Side-chain swaps in an antibody against a Eubacterium SpoVG family protein

The starting design was an antibody Fv, modelled against a SpoVG family protein from an unclassified Eubacterium.

Target sequence: MNISCEPRNIRILSSNGNRLATASITIDGAFVVRNLSLMNGSKGMFVNMPQQKGVDDKGNTKYYDIAFPLTAELRTAISEAVIGAYKERLKELQTNAAHDDTHSEANTSAEDYEEDDVNERF

Starting design: VH: QVQLQQSGAELVRAGSSVKMSCKASGYDFTYTFMNWVKQRPGQGLEWIGYILAEIGFVSYNEKFKGKTTLTVDRSSSTAYMQLRSLTSEDAAVYFCARASGGYSEFSFFYMSSWGQGTTLTVSS VL: DIQMTQTTSSLSASLGDRVTISCRASQDVHKFLNWYQQKPDGTVKLLIYYADDLESGVPSRFSGSGSGTDYSLTISNLEHEDIATYFCQQSFSYVLTFGGGTKLEIK

A model of the two together, with the target as the first chain:
């Protein structure tokens, strides 16, 4: 199974929260998953799957992964792809800043997610 | 409080089938994985497979794929394991064990709660 | 399949001792390594997940460590209720596998 993530698929967020960016991945060049979240946790960076806010049987707020890997091996591959693309995206922004242009497209998807909209790190 | 109550001990003739149950309570059954584990006398633990209750998806250890069928009844929060064509090799204690979870993919990968086990004896 | 090896099958120690149980994986399991306790009556419970995270309600005298292929469970200040068999288990690959177990007895 081939997981790909390109720097252009990374949307860096300007918020003060633990959510660093959103990402999109492609599986086998054939299936796109959007709204993965790159998080800054106490044990380092990690990647959350796209989540939907809902309620449990007792009416309490819960977040449900709407797409997720069924193995830790696949989750590791997804996390590495996203983190790698994020690092490349940061290099691109540093190069563009040295060119003295800060293009606004890097920040156009800045719907800040509140903590209650995204699952906390493990 | 999470509880997994397994059906009682079984004595079954070789060549026949048995279906055992694991009734869950104290958590949202739909979004977790139910694992099944075999333990023969004097041997360690052996993973049979899991079922994701939400969609009925089953991942089997290849060793058990022709031997076992895992199912769920979401309305009763009960998981089932059927063993077919029983032999003496199937005599064991069988555990159900749920992954804690729902929010974190890492939760799917450890068995946070275990049933008490169902002892299967196979007669010739 | 990833093979999990616990080379020590049984271990004898005194109350108050510190014991370490080793577990080796046949390949890197990226800390997806869990520890379970099976009491003599057959009941099983989770102690440690993700190599070193303590399950809720488990005494702090239990700890886990390791990375890559080499992992260990440490029990400090051994107590009578710690008489059990301890199993490591990897959950990195889609086929979950257990070590052979280490039976702990108190002298």

Numbering runs sequentially along each chain, and binder residues are labelled heavy-chain or light-chain. Heavy-chain Phe33 and Phe57 lay against target Leu70, with the former also reaching target Phe68. Heavy-chain Tyr31 met target Tyr64, while heavy-chain Tyr103 and Glu105 met target Lys62 and Arg75. Heavy-chain Phe109 and light-chain Phe32 and Phe92 gathered around target Ala72, at the start of a helix. Light-chain Asp53 formed a salt bridge with target Lys43.

All structures and the effects of all swaps were inferred by computation, not measured. Each design was compared with the parent sequence, meaning the best one so far.

1. Engagement of the target by the heavy-chain F109Y + light-chain F32W variant was predicted to intensify. Heavy-chain Tyr109 kept its packing on target Thr71 and Ala72, and added hydrogen bonds to the target's Pro69 backbone and Arg75. Light-chain Trp32 stayed on target Ala72 and hydrogen-bonded to target Thr76. Both rings carry a donor that phenylalanine lacks, which may explain the gain, though their shares could not be separated. This became the parent sequence.

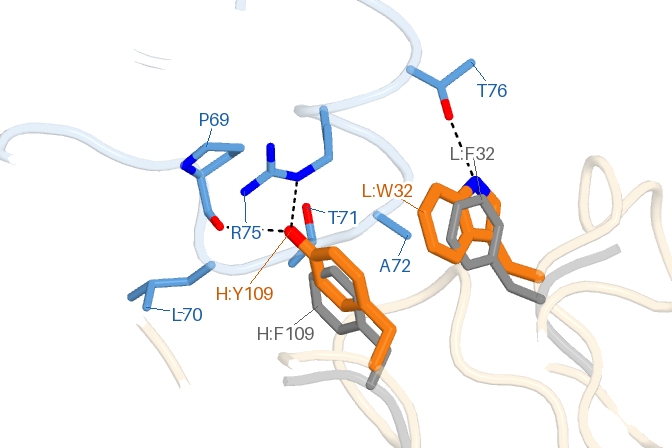
Heavy-chain F109Y + light-chain F32W near target Pro69, Ala72, Arg75 and Thr76, with old side chains gray, new ones orange and target residues blue. Dashes in these pictures mark polar contacts in a single prediction; some don't hold up in repeat predictions, and the text doesn't count them.

2. I'd call heavy-chain Y109D + light-chain F92Y a heavy loser for predicted binding. No reliable pose emerged, so there were no new contacts to inspect. Aspartate is short and charged, and probably could not replace a ring lying across target Thr71, Ala72 and Arg75, but the pair did not isolate that effect.

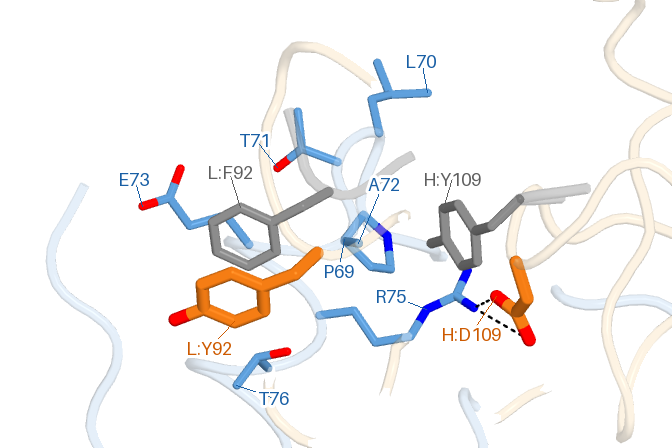
Heavy-chain Y109D + light-chain F92Y beside target Thr71, Ala72, Glu73 and Arg75.

3. For predicted binding, heavy-chain S104Y + F108K was about neutral. Heavy-chain Tyr104 reached target Asn119, which the serine had not. Heavy-chain Lys108 kept the old contact with target Phe68 and formed a salt bridge with target Asp65, but also came near the positive target Arg75. Attraction and repulsion may have offset each other, and the parent sequence stood.

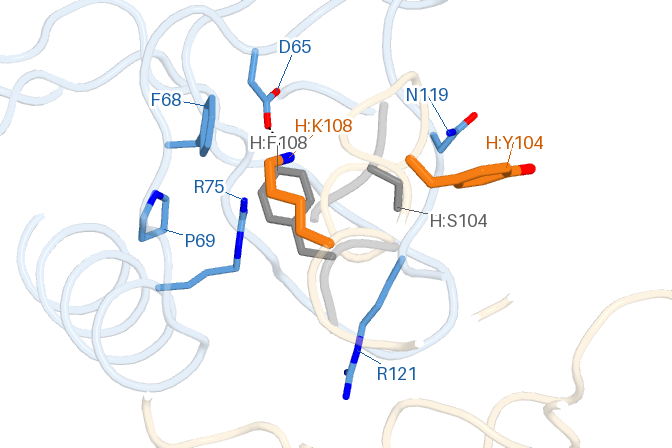
Heavy-chain S104Y + F108K with target Asp65, Phe68, Arg75 and Asn119.

4. With heavy-chain Y109F + light-chain S91H, binding was expected to fall far below that of the parent sequence. The pose shifted, and heavy-chain Phe109 held no consistent contact. Light-chain Ser91 had grazed target Ala72, whereas the histidine grazed target Arg75. Since phenylalanine had packed well in the starting design, the bulkier histidine may have contributed to the displacement.

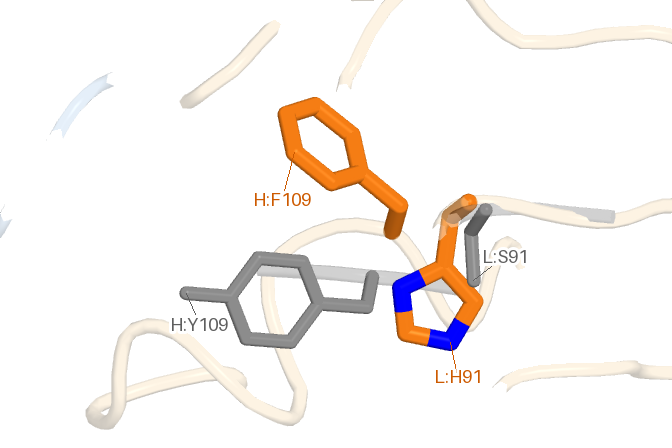
Heavy-chain Y109F + light-chain S91H, with the old binder laid onto the new pose and no target residue near enough to draw.

5. Modelled engagement by the heavy-chain F106Y + Y109W variant waned. Heavy-chain Trp109 still covered target Thr71 and Ala72, but lost the hydrogen bonds to target Pro69 and Arg75. The pose moved, and heavy-chain residue 106 left target Arg121 for Asp65 and Phe68. The larger indole perhaps fitted less well than tyrosine, although neither swap was tested alone.

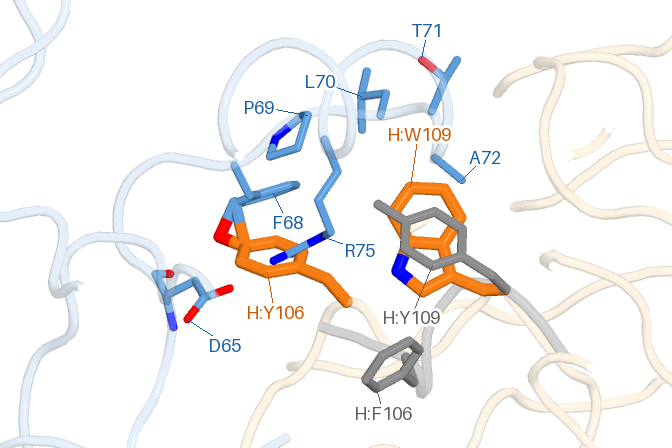
Heavy-chain F106Y + Y109W among target Asp65, Phe68, Pro69, Thr71 and Ala72.

6. I'd call heavy-chain F33R a winner for predicted binding. The phenylalanine had packed on target Leu70, while the arginine hydrogen-bonded to that residue's backbone. Heavy-chain Tyr103 also settled against target Asp65 and Phe68. A loop can leave backbone carbonyls exposed, so a long donor may suit it even beside a hydrophobic side chain. This swap was carried forward.

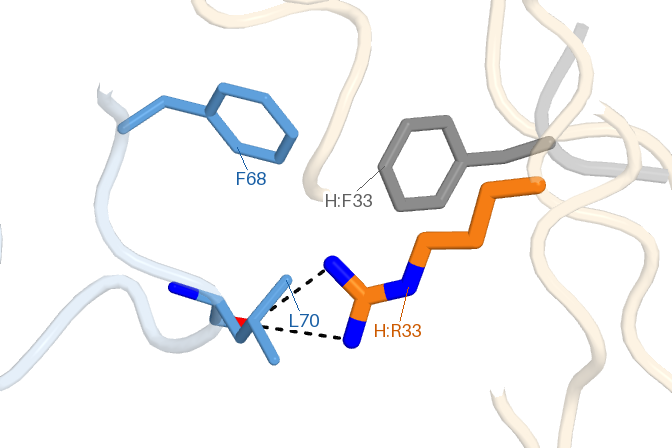
Heavy-chain F33R beside target Phe68 and Leu70.

7. For predicted binding, light-chain W32Y was detrimental. Tyrosine preserved the packing on target Ala72 but not the hydrogen bond to target Thr76, and heavy-chain Tyr103 lost touch with target Asp65. This single swap suggested that the shape of tryptophan and the placement of its donor mattered here. Tryptophan stayed.

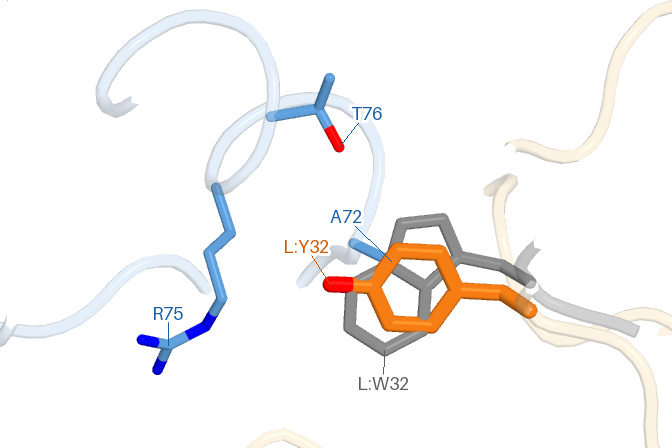
Light-chain W32Y against target Ala72, Arg75 and Thr76.

8. With heavy-chain R33K + G102D + Y109R, expected binding dropped far below the parent sequence, and the model found no trustworthy pose. The swaps shortened the donor that had reached target Leu70, put a charge on a flexible loop position and replaced the ring beside target Arg75 with a like charge. Any of these could have been responsible.

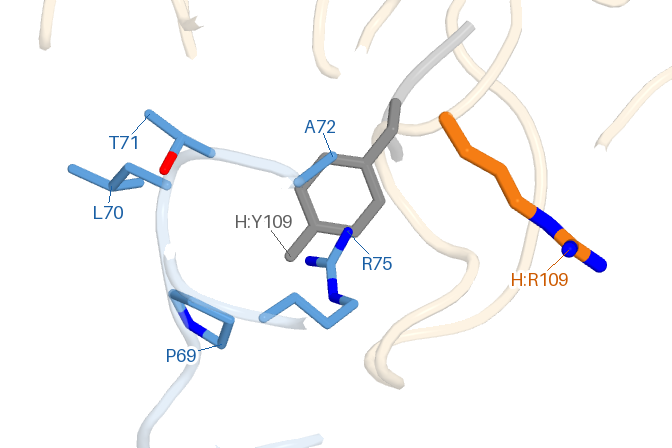
Heavy-chain Y109R with target Pro69, Thr71, Ala72 and Arg75.

9. Engagement by the heavy-chain G101N + F106Y + light-chain Y94S variant was computed to strengthen. Heavy-chain Asn101 packed on target Asp65 and Phe68, where glycine had made no lasting contact, and heavy-chain Tyr103 moved from those residues to target Lys62. Heavy-chain Glu105 gained a backbone hydrogen bond with target Arg75. Heavy-chain residue 106 stayed clear of the target, and light-chain Ser94 only brushed target Thr71, on which the tyrosine had packed. The heavy-chain CDR3 loop may have found a better seat, and all three swaps entered the parent sequence.

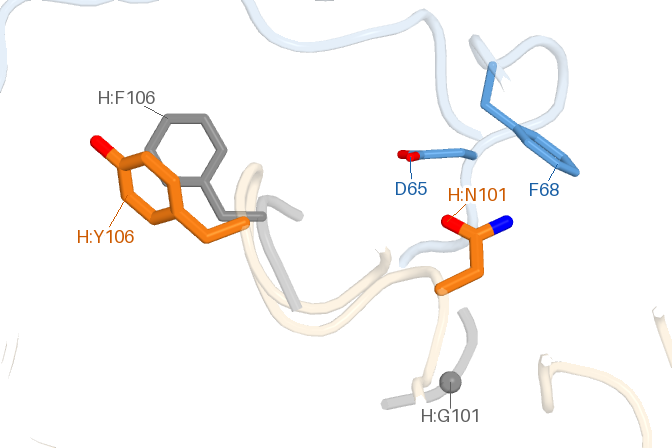
Heavy-chain G101N + F106Y near target Asp65 and Phe68, with the old binder laid onto the new pose.

10. I'd call heavy-chain F57L + N101S + E105D roughly neutral for predicted binding. Heavy-chain Leu57 still packed on target Leu70. The shorter heavy-chain Ser101 let go of target Asp65 and Phe68, and heavy-chain Asp105 lost the contact with target Phe46 and the hydrogen bond with target Arg75. New contacts, including a backbone hydrogen bond between heavy-chain Gly102 and target Asp65, may have compensated. None of the swaps was kept.

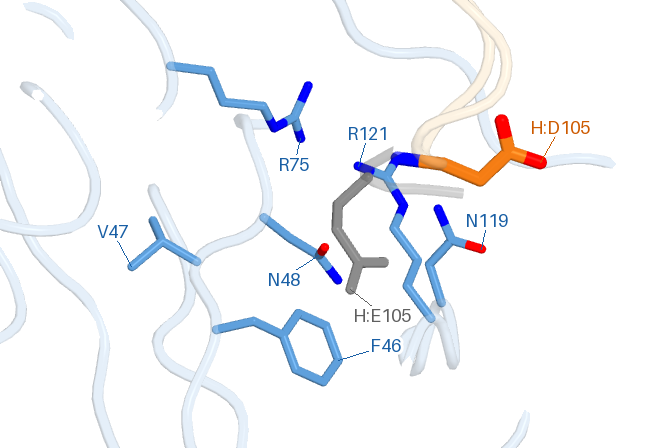
Heavy-chain E105D near target Phe46, Arg75 and Asn119.

11. For predicted binding, heavy-chain L52R was severely detrimental. Leucine had skimmed target Leu70, and arginine packed on target Phe68 instead. The light chain even gained contacts on the target helix, so the contacts alone did not explain the loss. One possibility is the cost of burying a charge against this hydrophobic patch without a polar partner.

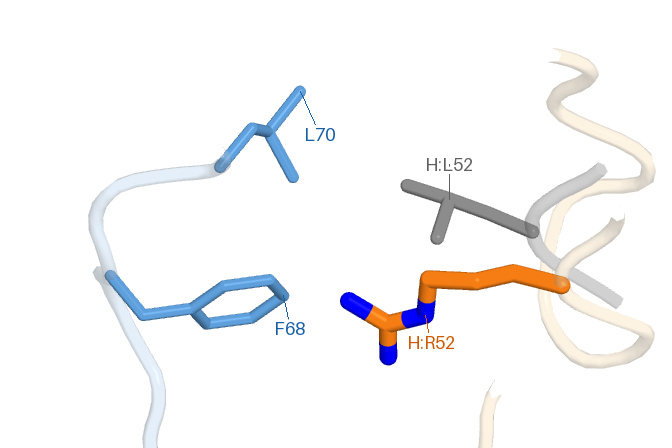
Heavy-chain L52R next to target Phe68 and Leu70.

12. With light-chain F92Y + L96W, binding was expected to rise above the parent sequence. Light-chain Tyr92, like phenylalanine, packed on target Ala72 and Glu73 and made a backbone hydrogen bond with the latter. Light-chain residue 96 had no stable target contact before or after, so the contacts left the gain unexplained. Both swaps were carried forward. Tyrosine's acceptability here also pointed to Y109D as the likelier problem in design 2.

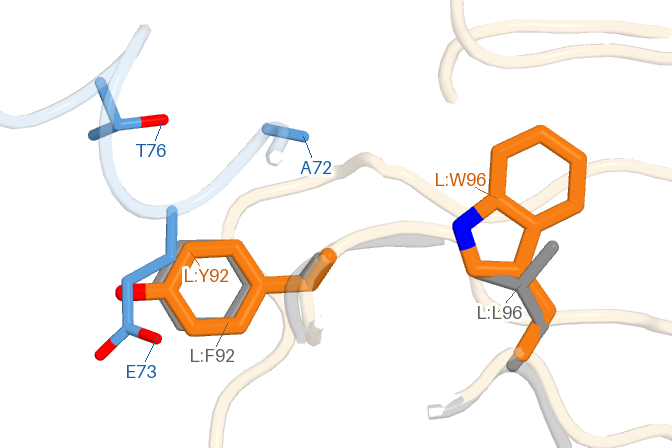
Light-chain F92Y + L96W with target Ala72, Glu73 and Thr76.

13. Predicted engagement by the heavy-chain Y31I + F108L variant persisted essentially unchanged. Heavy-chain Ile31 took over the packing on target Tyr64. Heavy-chain Leu108 retained target Phe68 but lost target Leu70, against which heavy-chain Leu52 now packed. Aliphatic side chains apparently served as well as rings here, and the parent sequence remained.

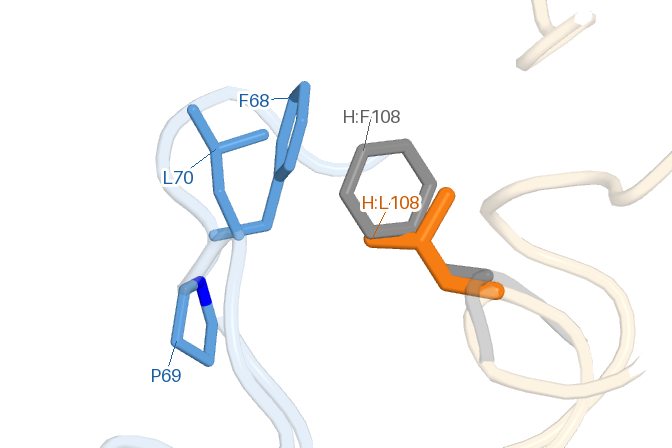
Heavy-chain F108L by target Phe68, Pro69 and Leu70.

14. I'd call heavy-chain S104T + light-chain E55Q neutral for predicted binding. Neither position held a regular target contact before or after, so the added methyl group and the removed charge probably had little to act on. Neither was adopted.

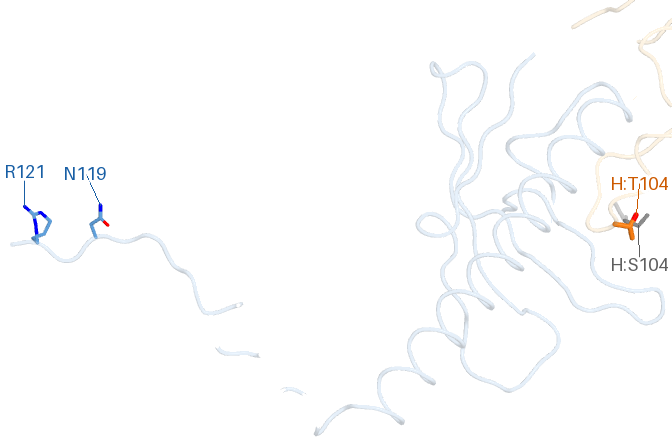
Heavy-chain S104T near target Asn119 and Arg121.

15. For predicted binding, heavy-chain Y103G + Y109F was close to neutral. Heavy-chain Gly103 gave up the packing on target Lys62. Heavy-chain Phe109 lost the hydrogen bond to target Pro69 but covered target Leu70, Thr71, Ala72 and Arg75. In this background the ring seemed to matter more than its hydroxyl, which added to the suspicion of S91H in design 4. The parent sequence was retained.

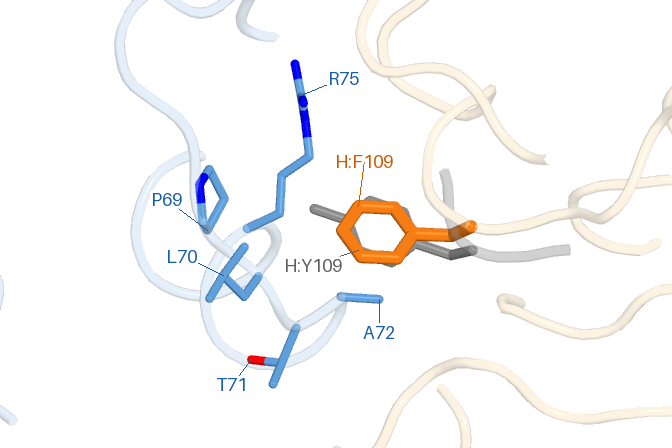
Heavy-chain Y109F against target Pro69, Leu70, Thr71, Ala72 and Arg75.

16. With heavy-chain S104P + light-chain S94R, binding was expected to stay level with the parent sequence. Heavy-chain Pro104 remained off the target, and light-chain Arg94, like serine, scarcely reached target Thr71. Heavy-chain Arg33 lost its hydrogen bond to target Leu70, perhaps balanced by new light-chain contacts with target Arg75 and Lys43. The swaps were not kept.

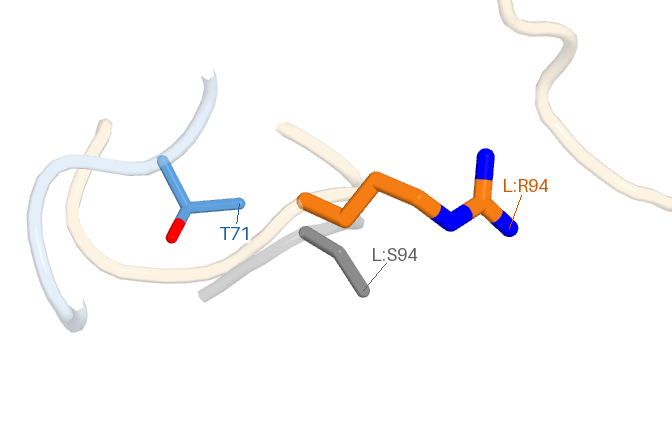
Light-chain S94R beside target Thr71.

The best overall was design 12, which had a confidently modelled interface and was predicted to bind far better than the start. It carried heavy-chain F33R + G101N + F106Y + F109Y and light-chain F32W + F92Y + Y94S + L96W.

Final design: VH: QVQLQQSGAELVRAGSSVKMSCKASGYDFTYTRMNWVKQRPGQGLEWIGYILAEIGFVSYNEKFKGKTTLTVDRSSSTAYMQLRSLTSEDAAVYFCARASNGYSEYSFYYMSSWGQGTTLTVSS VL: DIQMTQTTSSLSASLGDRVTISCRASQDVHKWLNWYQQKPDGTVKLLIYYADDLESGVPSRFSGSGSGTDYSLTISNLEHEDIATYFCQQSYSSVWTFGGGTKLEIK

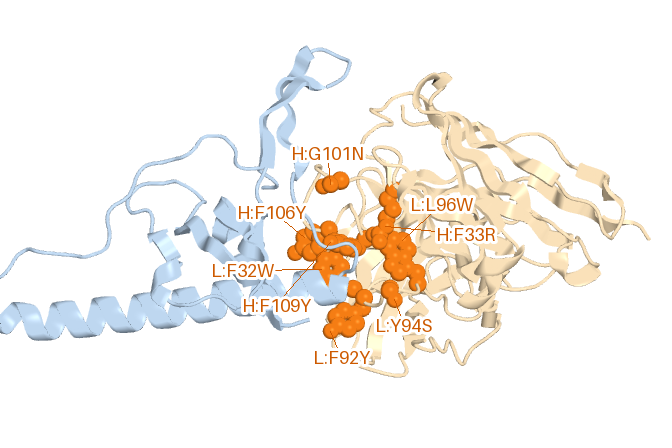
The whole final complex, with the target pale blue, the binder pale orange and side chains that differ from the start as orange spheres.

The predictions favored a binder centred on the target's loop and helix from Phe68 to Thr76. Around target Ala72 they favored aromatic rings: tyrosine or phenylalanine at heavy-chain 109 and light-chain 92, and tryptophan at light-chain 32, where it could hydrogen-bond to target Thr76. Target Leu70 suited both an arginine at heavy-chain 33, reaching its backbone, and a hydrophobic side chain at heavy-chain 57. At the edge, light-chain Asp52 and Asp53 paired with target Lys43, though neither was varied. Heavy-chain 31, 103, 104 and 108 appeared tolerant.

The predictions disfavored arginine at heavy-chain 52 and tyrosine at light-chain 32. Less certainly, because these came with other swaps, they argued against histidine at light-chain 91 and against tryptophan or a charged side chain at heavy-chain 109.